Nanobody design against a DUF2489 domain-containing protein from Dyella

Target: MSGYANSIVLQHLEQALRDLLSGRGSLTEGVRDVVQWARSNHGLDDEHFRIFVGVDSDTDRFPLGAVREKWSEGALREVDAERLVAENHYRELVMDSSRSLLEAVVAIRPKATYTDPRLG

Starting nanobody (numbered sequentially, like the target): QVQLVESGGGLVQAGGSLRLSCAASGFTGSIVFMYWYRQAPGKEREWVAAIYSGGGRTEYADSVKGRFTISRDNAKNTVYLQMNSLKPEDTAVYYCYVYYGGKYWGQGTQVTVSA

The two are predicted to dock like this:
């Protein structure tokens, strides 16, 4: 099994990348999602994830989801402002890397009988 | 203006050591991550090592783990690559890389390891 790309990992990567490229959710969320799969058996060259790991190292300090309940309203306003600045700083890099990684995912994902690109 | 300048390359026998430096200038803010890459003749550029701003966290390519150490002097905006137990397959031009509102590469420094 370790010699084969995990189709579930590739499916999750594809979804995360398509969400990033379509602007669904925040850039911080999307980068974090991609990085969580970087350590899985994806069958891809690790270089594809290099930039995402780098960006995540700056953005992993921003609270998302339930963790935000542990922060005061004033602290959230401040950190959310910082998050938007960081997201603008990294946006072009993340979008370029997402397009490249998505191409690689599509190239190696398990293939069914091809029927319709709308399924992607 | 942002600049990256590598230095410390040279000729060395197998088993020897070199220390590369990458001096960064012209940055007005913190550089969060810095990478070393290398490119051997006729090959694609490959990642070698990373250092991140938080806590000195580092990562290495499998081919160099245990032999190379990346470190950073934030006061000097300089990243180092200590290369020990060098092998002929380490022969390459070594580049540092930074992202800071754009992609920045140094000019490269040649490392040649003779048998």
């Amino acid at each position: 099994m370790s010699g084969y790309a995990n189709s579930i990992v590739l499916q999750h990567l594809e979804q995360a990348l398509r969400d990033l490229l379509s602007g669904r959710g925040s850039l911080t969320e999307g980068v974090r999602d991609v990085v969580q799969w970087a350590r899985s058996n994806h069958g891809l060259d690790d270089e594809h994830f290099r930039i995402f790991v780098g960006v995540d190292s700056d953005t992993d300090r921003f609270p998302l989801g339930a963790v935000r309940e542990k922060w005061s309203e004033g602290a959230l306003r401040e950190v959310d402002a910082e998050r938007l600045v960081a997201e603008n700083h990294y946006r072009e890099l993340v979008m370029d890397s997402s397009r490249s990684l998505l191409e690689a995912v599509v190239a190696i994902r398990p293939k069914a009988t091809y029927t319709d690109p709308r399924l992607g | 203006q942002v600049q990256l300048v590598e230095s410390g390359g040279g000729l060395v026998q197998a088993g020897g050591s070199l220390r590369l430096s990458c001096a960064a200038s012209g940055f007005t803010g913190s550089i969060v991550f810095m990478y070393w890459y290398r490119q051997a003749p006729g090959k694609e550029r490959e990642w070698v090592a990373a250092i991140y701003s938080g806590g000195g966290r580092t990562e290495y390519a499998d081919s160099v783990k245990g032999r190379f150490t990346i470190s950073r002097d934030n006061a000097k905006n300089t990243v180092y690559l200590q290369m020990n137990s060098l092998k002929p397959e380490d022969t390459a031009v070594y580049y540092c890389y930074v992202y800071y509102g754009g992609k920045y590469w140094g000019q490269g420094t040649q490392v040649t390891v003779s048998a």

All structures and binding effects here come from computation, and none was measured.

The first variant made the change Y52R in the nanobody's CDR2, where the tyrosine lay against the target's helical residues V53, G54 and S57. It was computed to be strongly unfavorable. No reliable binding mode emerged, perhaps because a flexible, charged arginine could not cover that small-sided patch as a flat ring did. The starting design remained the current lead.

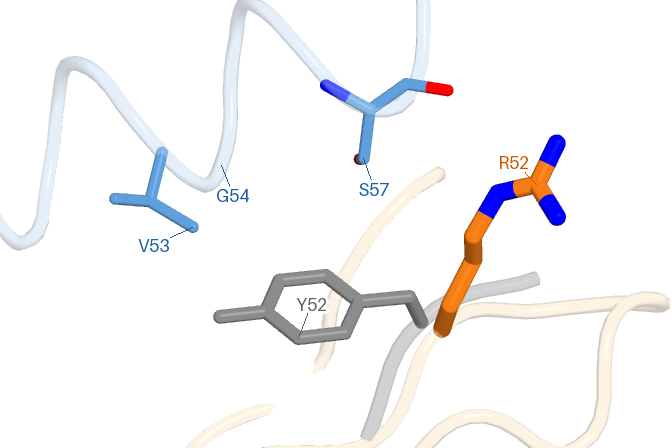
Y52R overlaid on the earlier pose by target V53, G54 and S57, with the old side chain gray, the new one orange and the target blue. The close-ups each come from a single predicted structure, whose polar contacts are dashed; the text follows the consensus of the predictions, so the two can differ.

F33V, in CDR1, replaced a phenylalanine resting on the target's G54. This was computed to be very unfavorable too, and the nanobody could not be placed with confidence. Glycine leaves a helix surface exposed, and valine was probably too short to reach it.

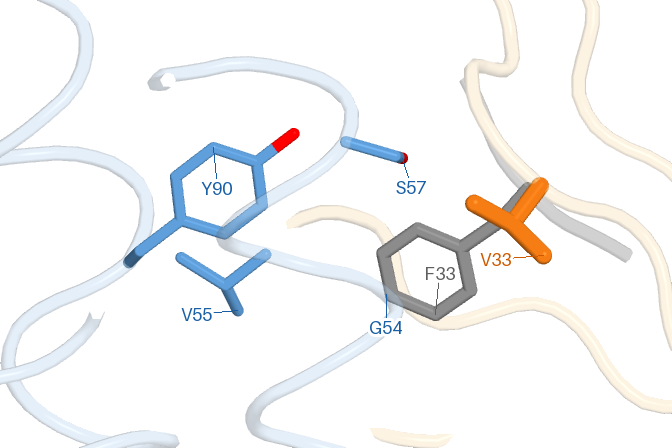
F33V overlaid on the earlier pose, with target G54, V55, S57 and Y90.

Y99I and Y100Q came together in CDR3. Y99 hydrogen bonded to the backbone of the target's H89 and leaned on its H89, Y90 and L93, while Y100 only grazed H89. The pair was computed to be heavily unfavorable. I99 kept only L93, Q100 had no lasting partner, and the nanobody shifted. Its V32 moved from target D58 to Y90, its S53 hydrogen bonded to target D58 and its R57 met target S57, while its Y35 lost both packing and a backbone hydrogen bond with target R50. Losing Y99 as an anchor was a plausible cause, though the two changes were not separated.

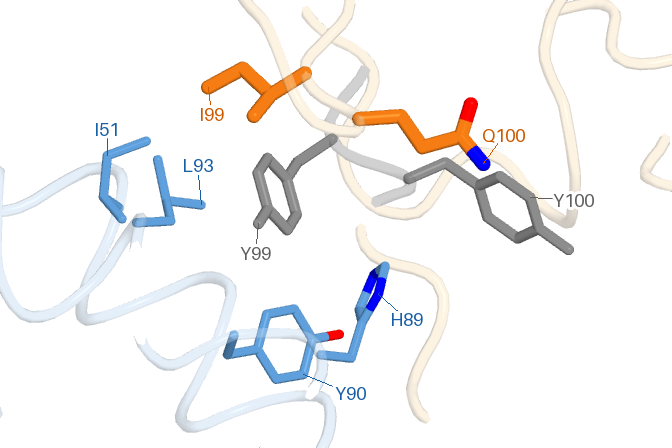
Y99I and Y100Q near target I51, H89, Y90 and L93.

Next, Y99L altered only the tyrosine that engaged target H89, Y90 and L93. On its own, this change was computed to be strongly unfavorable, leaving no dependable pose. Leucine is hydrophobic but has neither a broad ring nor a hydroxyl, so hydrophobicity alone seemed insufficient here.

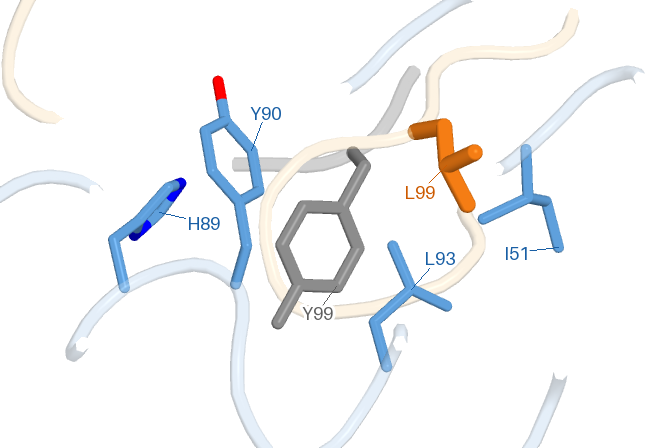
Y99L beside target I51, H89, Y90 and L93.

F33A cut the CDR1 ring over target G54 back to a methyl group. The effect was computed to be very unfavorable, and the placement became uncertain. As with valine, the smaller side chain likely left a gap against the helix.

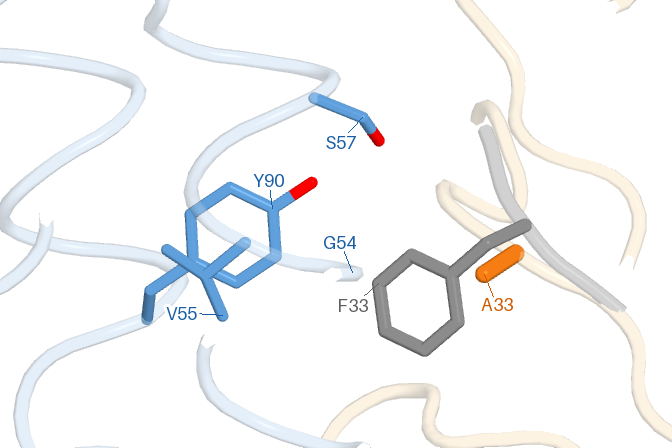
F33A with target G54, V55, S57 and Y90.

Another variant combined F33Y with E59D, adding a hydroxyl to the ring on target G54 and shortening a CDR2 glutamate that brushed target V53. Together they were computed to be sharply unfavorable, with no trustworthy complex. The hydroxyl may have lacked room, but the shorter acid could also have been responsible.

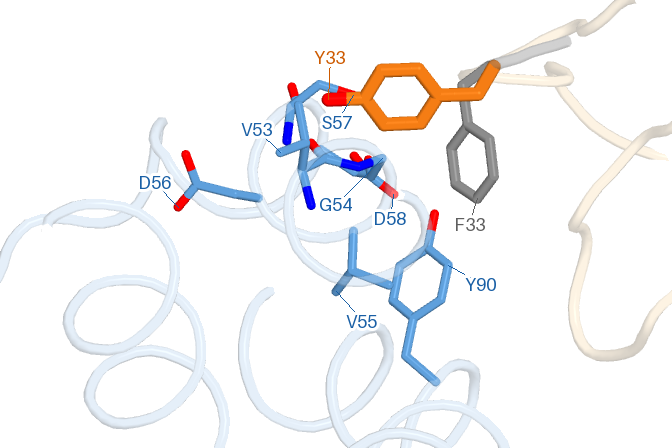
F33Y overlaid on the earlier pose, with target V53 through D58 and Y90.

R57W changed a CDR2 arginine that had only glancing contact with the target's V53 and S57. It was computed to be strongly unfavorable, and no clear pose remained. Such light contacts did not explain a loss this large, though the rigid indole may have crowded the edge of the interface.

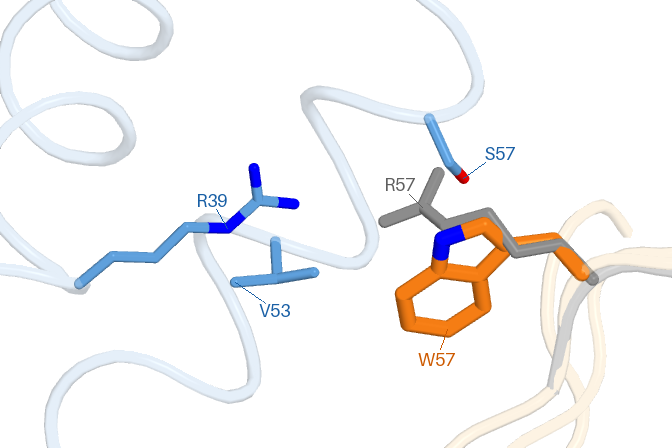
R57W overlaid on the earlier pose near target R39, V53 and S57.

G54R put a long side chain on the nanobody's own G54, a CDR2 residue with no steady target partner. This change was computed to be favorable, and the variant became the current lead. The new arginine hydrogen bonded to the backbone of target S57, formed a salt bridge with D60 in a target loop and lay against the neighboring R61. That brought two positive charges close together, but the added contacts apparently outweighed any repulsion.

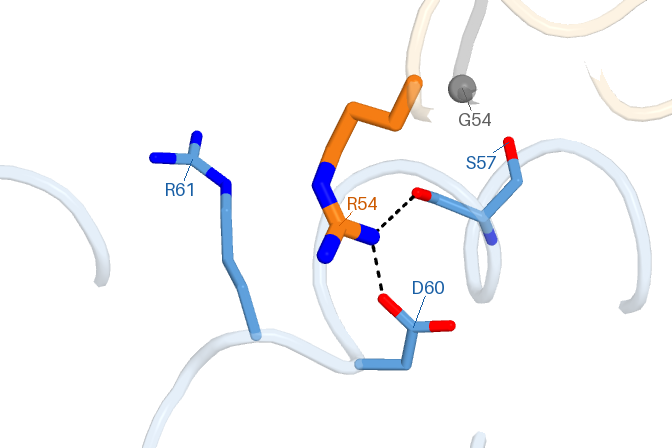
G54R with target S57, D60 and R61.

On that background came V32A in CDR1 and Y100D in CDR3. The valine sat against target D58, and the tyrosine now rested on target H89. The combination was computed to be favorable and took over as the current lead. A32 still touched D58, while D100 only skimmed H89. No new contact explained the gain, and neither change could be credited separately, but large side chains were evidently dispensable at both positions.

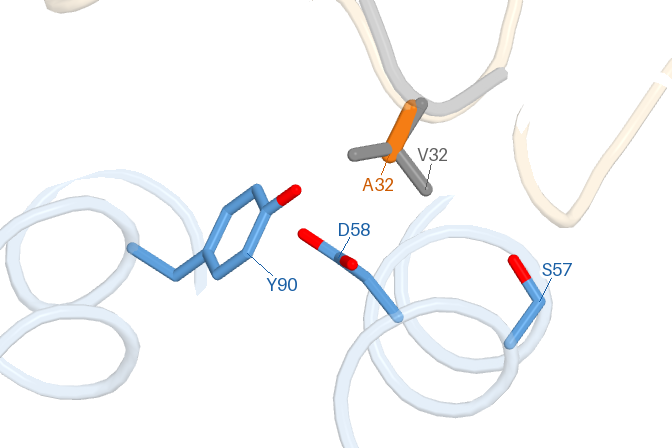
V32A near target S57, D58 and Y90.

Y52W enlarged the CDR2 ring lying across target V53, G54 and S57. Tryptophan was computed to be highly unfavorable there, with no settled binding mode. Since it is aromatic too, the patch probably required a particular size and shape as well as a ring.

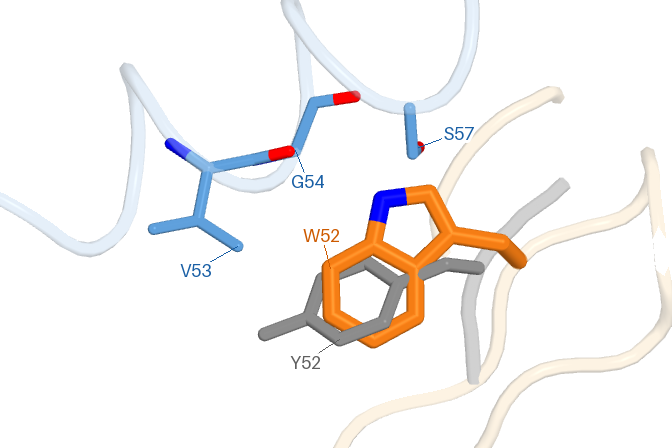
Y52W overlaid on the earlier pose, with target V53, G54 and S57.

Y99V and D100Q were then paired, replacing the tyrosine on target H89, Y90 and L93 and the aspartate at the fringe of H89. This variant was computed to be plainly unfavorable. V99 touched target I51 and L93 but lost H89, Y90 and the backbone hydrogen bond, while Q100 stayed marginal to H89. The cost could not be divided between the changes, although it fitted the earlier losses with aliphatic residues at 99.

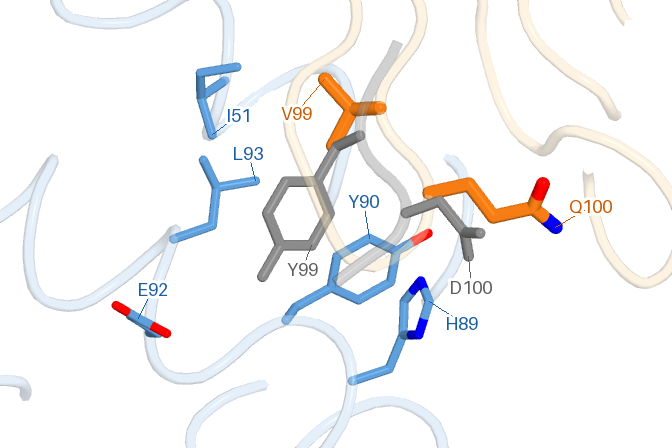
Y99V and D100Q among target I51, H89, Y90, E92 and L93.

E59L swapped a CDR2 glutamate, in slight contact with target R50 and V53, for a hydrophobic residue. The swap was computed to be strongly unfavorable and gave no convincing pose. The sparse contacts left the reason open. Attraction to R50 might have mattered, but the earlier variant containing E59D had kept that charge and also fared badly, albeit alongside F33Y.

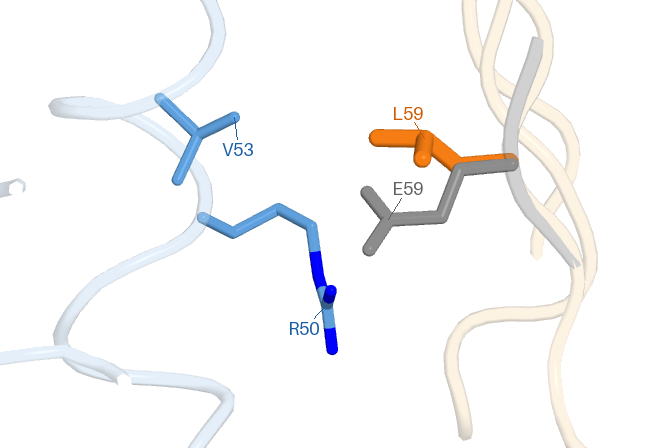
E59L overlaid on the earlier pose beside target R50 and V53.

Y52I and Y97F were tried together. Y52 covered target V53, G54 and S57, and Y97 in CDR3 pressed against target I51. Their joint effect was computed to be very unfavorable, and the complex was no longer reliably modelled. Losing the ring at 52 was the more drastic alteration, but this variant could not rule out a role for the hydroxyl at 97.

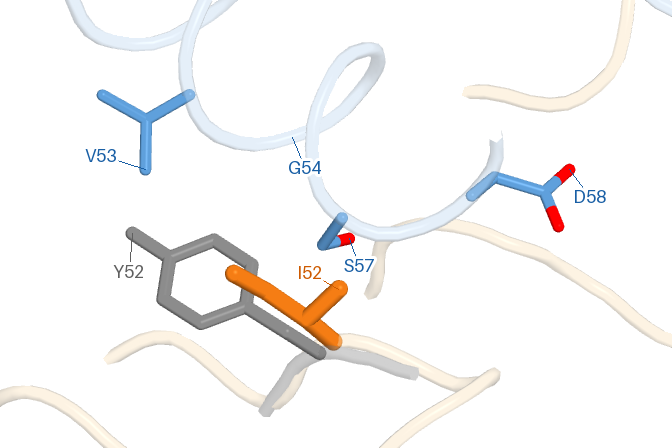
Y52I overlaid on the earlier pose, with target V53, G54, S57 and D58.

D100P introduced proline at the CDR3 position that lightly touched target H89. It was computed to be strongly unfavorable, with the nanobody's position left in doubt. Little direct contact was at stake, so proline may instead have constrained the loop backbone and disturbed the adjacent Y99.

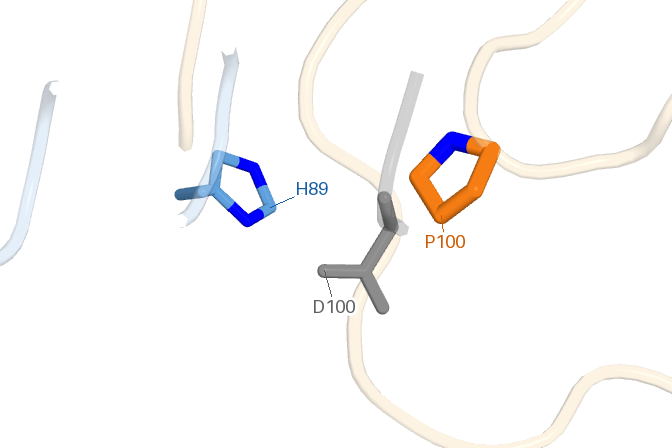
D100P next to target H89.

Y52I was then made alone, again removing the ring from target V53, G54 and S57. It too was computed to be heavily unfavorable and yielded no credible pose. This change was thus enough to account for the earlier pair's loss, leaving the effect of Y97F unknown. Like arginine and tryptophan, branched isoleucine seemed unable to reproduce tyrosine's fit.

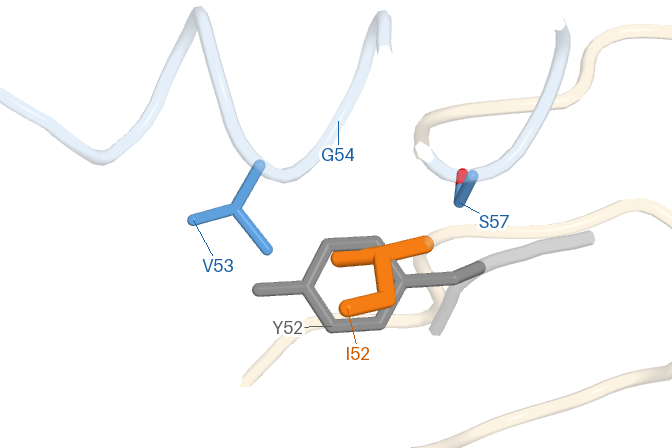
Y52I overlaid on the earlier pose by target V53, G54 and S57.

F33V was revisited in the current lead, where the phenylalanine touched target V55 and Y90 as well as G54. Once more it was computed to be strongly unfavorable, without a dependable pose. The gains elsewhere apparently could not make up for a ring spanning those residues.

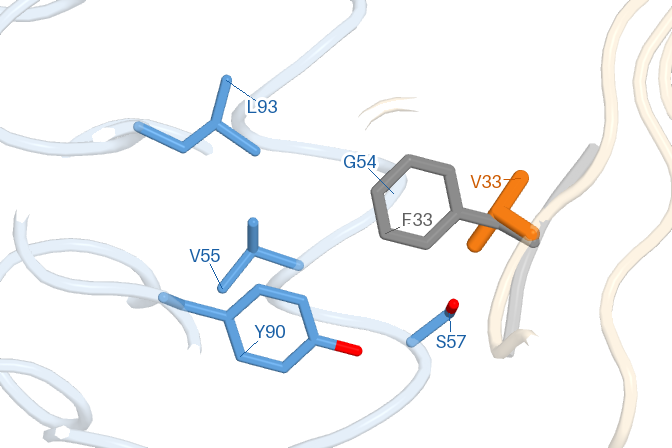
F33V overlaid on the earlier pose, with target G54, V55, S57, Y90 and L93.

K103Q replaced a CDR3 lysine lying against target L93. The change was computed to be favorable, making this variant the current lead. Glutamine kept the same contact, so the contacts did not account for the improvement. A neutral side chain may simply have been easier to accommodate beside a leucine.

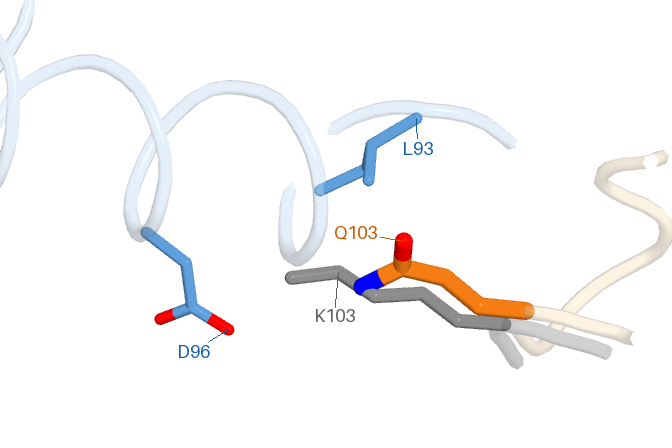
K103Q near target L93 and D96.

F33I placed a branched hydrophobic residue where the CDR1 ring met target G54, V55 and Y90. Isoleucine was computed to be very unfavorable, and no placement could be trusted. Although larger than valine or alanine, it probably still lacked phenylalanine's reach and flat face.

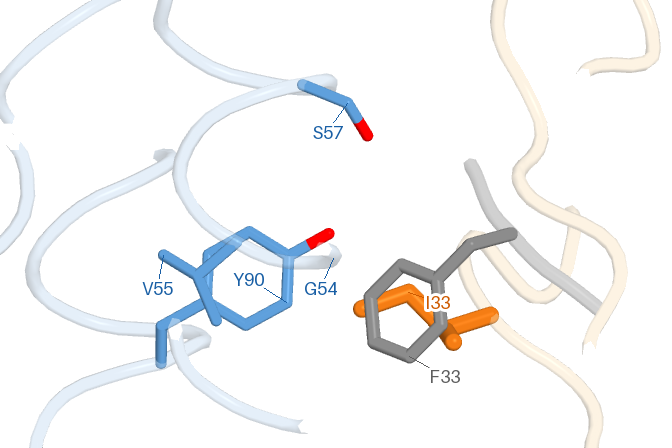
F33I with target G54, V55, S57 and Y90.

The best design overall carried V32A, G54R, Y100D and K103Q. It was computed to be far more favorable than the start, with a confidently predicted interface.

Final nanobody: QVQLVESGGGLVQAGGSLRLSCAASGFTGSIAFMYWYRQAPGKEREWVAAIYSRGGRTEYADSVKGRFTISRDNAKNTVYLQMNSLKPEDTAVYYCYVYDGGQYWGQGTQVTVSA

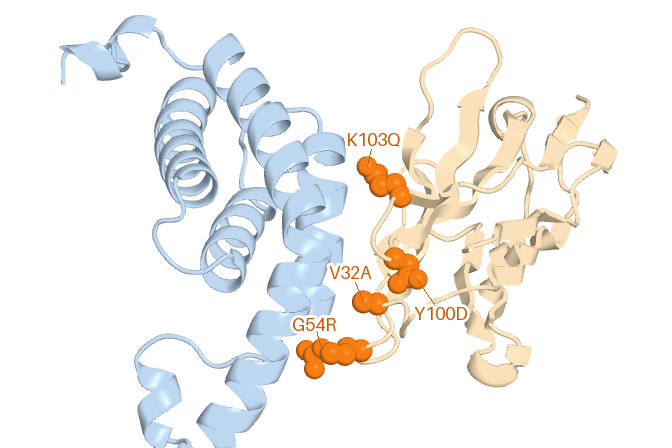
The final complex, with the target pale blue, the nanobody pale orange and the side chains that differ from the start as orange spheres.

For this target, the predictions favor a nanobody with an aromatic core set against the helical surface. That means phenylalanine at 33 over target G54, V55 and Y90, tyrosine at 52 against target V53 and S57, and tyrosine at 99 on target H89, Y90 and L93, hydrogen bonded to the H89 backbone. In support, the nanobody's Y35 hydrogen bonded to the backbone of target R50 and G54, its Y37 bonded to target E47, its W47 met target R50 and its Y97 met target I51. None of these four was changed alone, so their importance rests on the modelled contacts.

Around that core, the predictions favor arginine at nanobody position 54 to reach target D60 and the S57 backbone, neutral glutamine at 103 beside target L93, and alanine at 32 together with aspartate at 100. They argue against aliphatic residues at 33, 52 or 99, arginine or tryptophan at 52, and proline at 100. They also favor keeping the nanobody's R57 and E59, where large hydrophobic replacements were computed to be strongly unfavorable despite how little target either residue touched.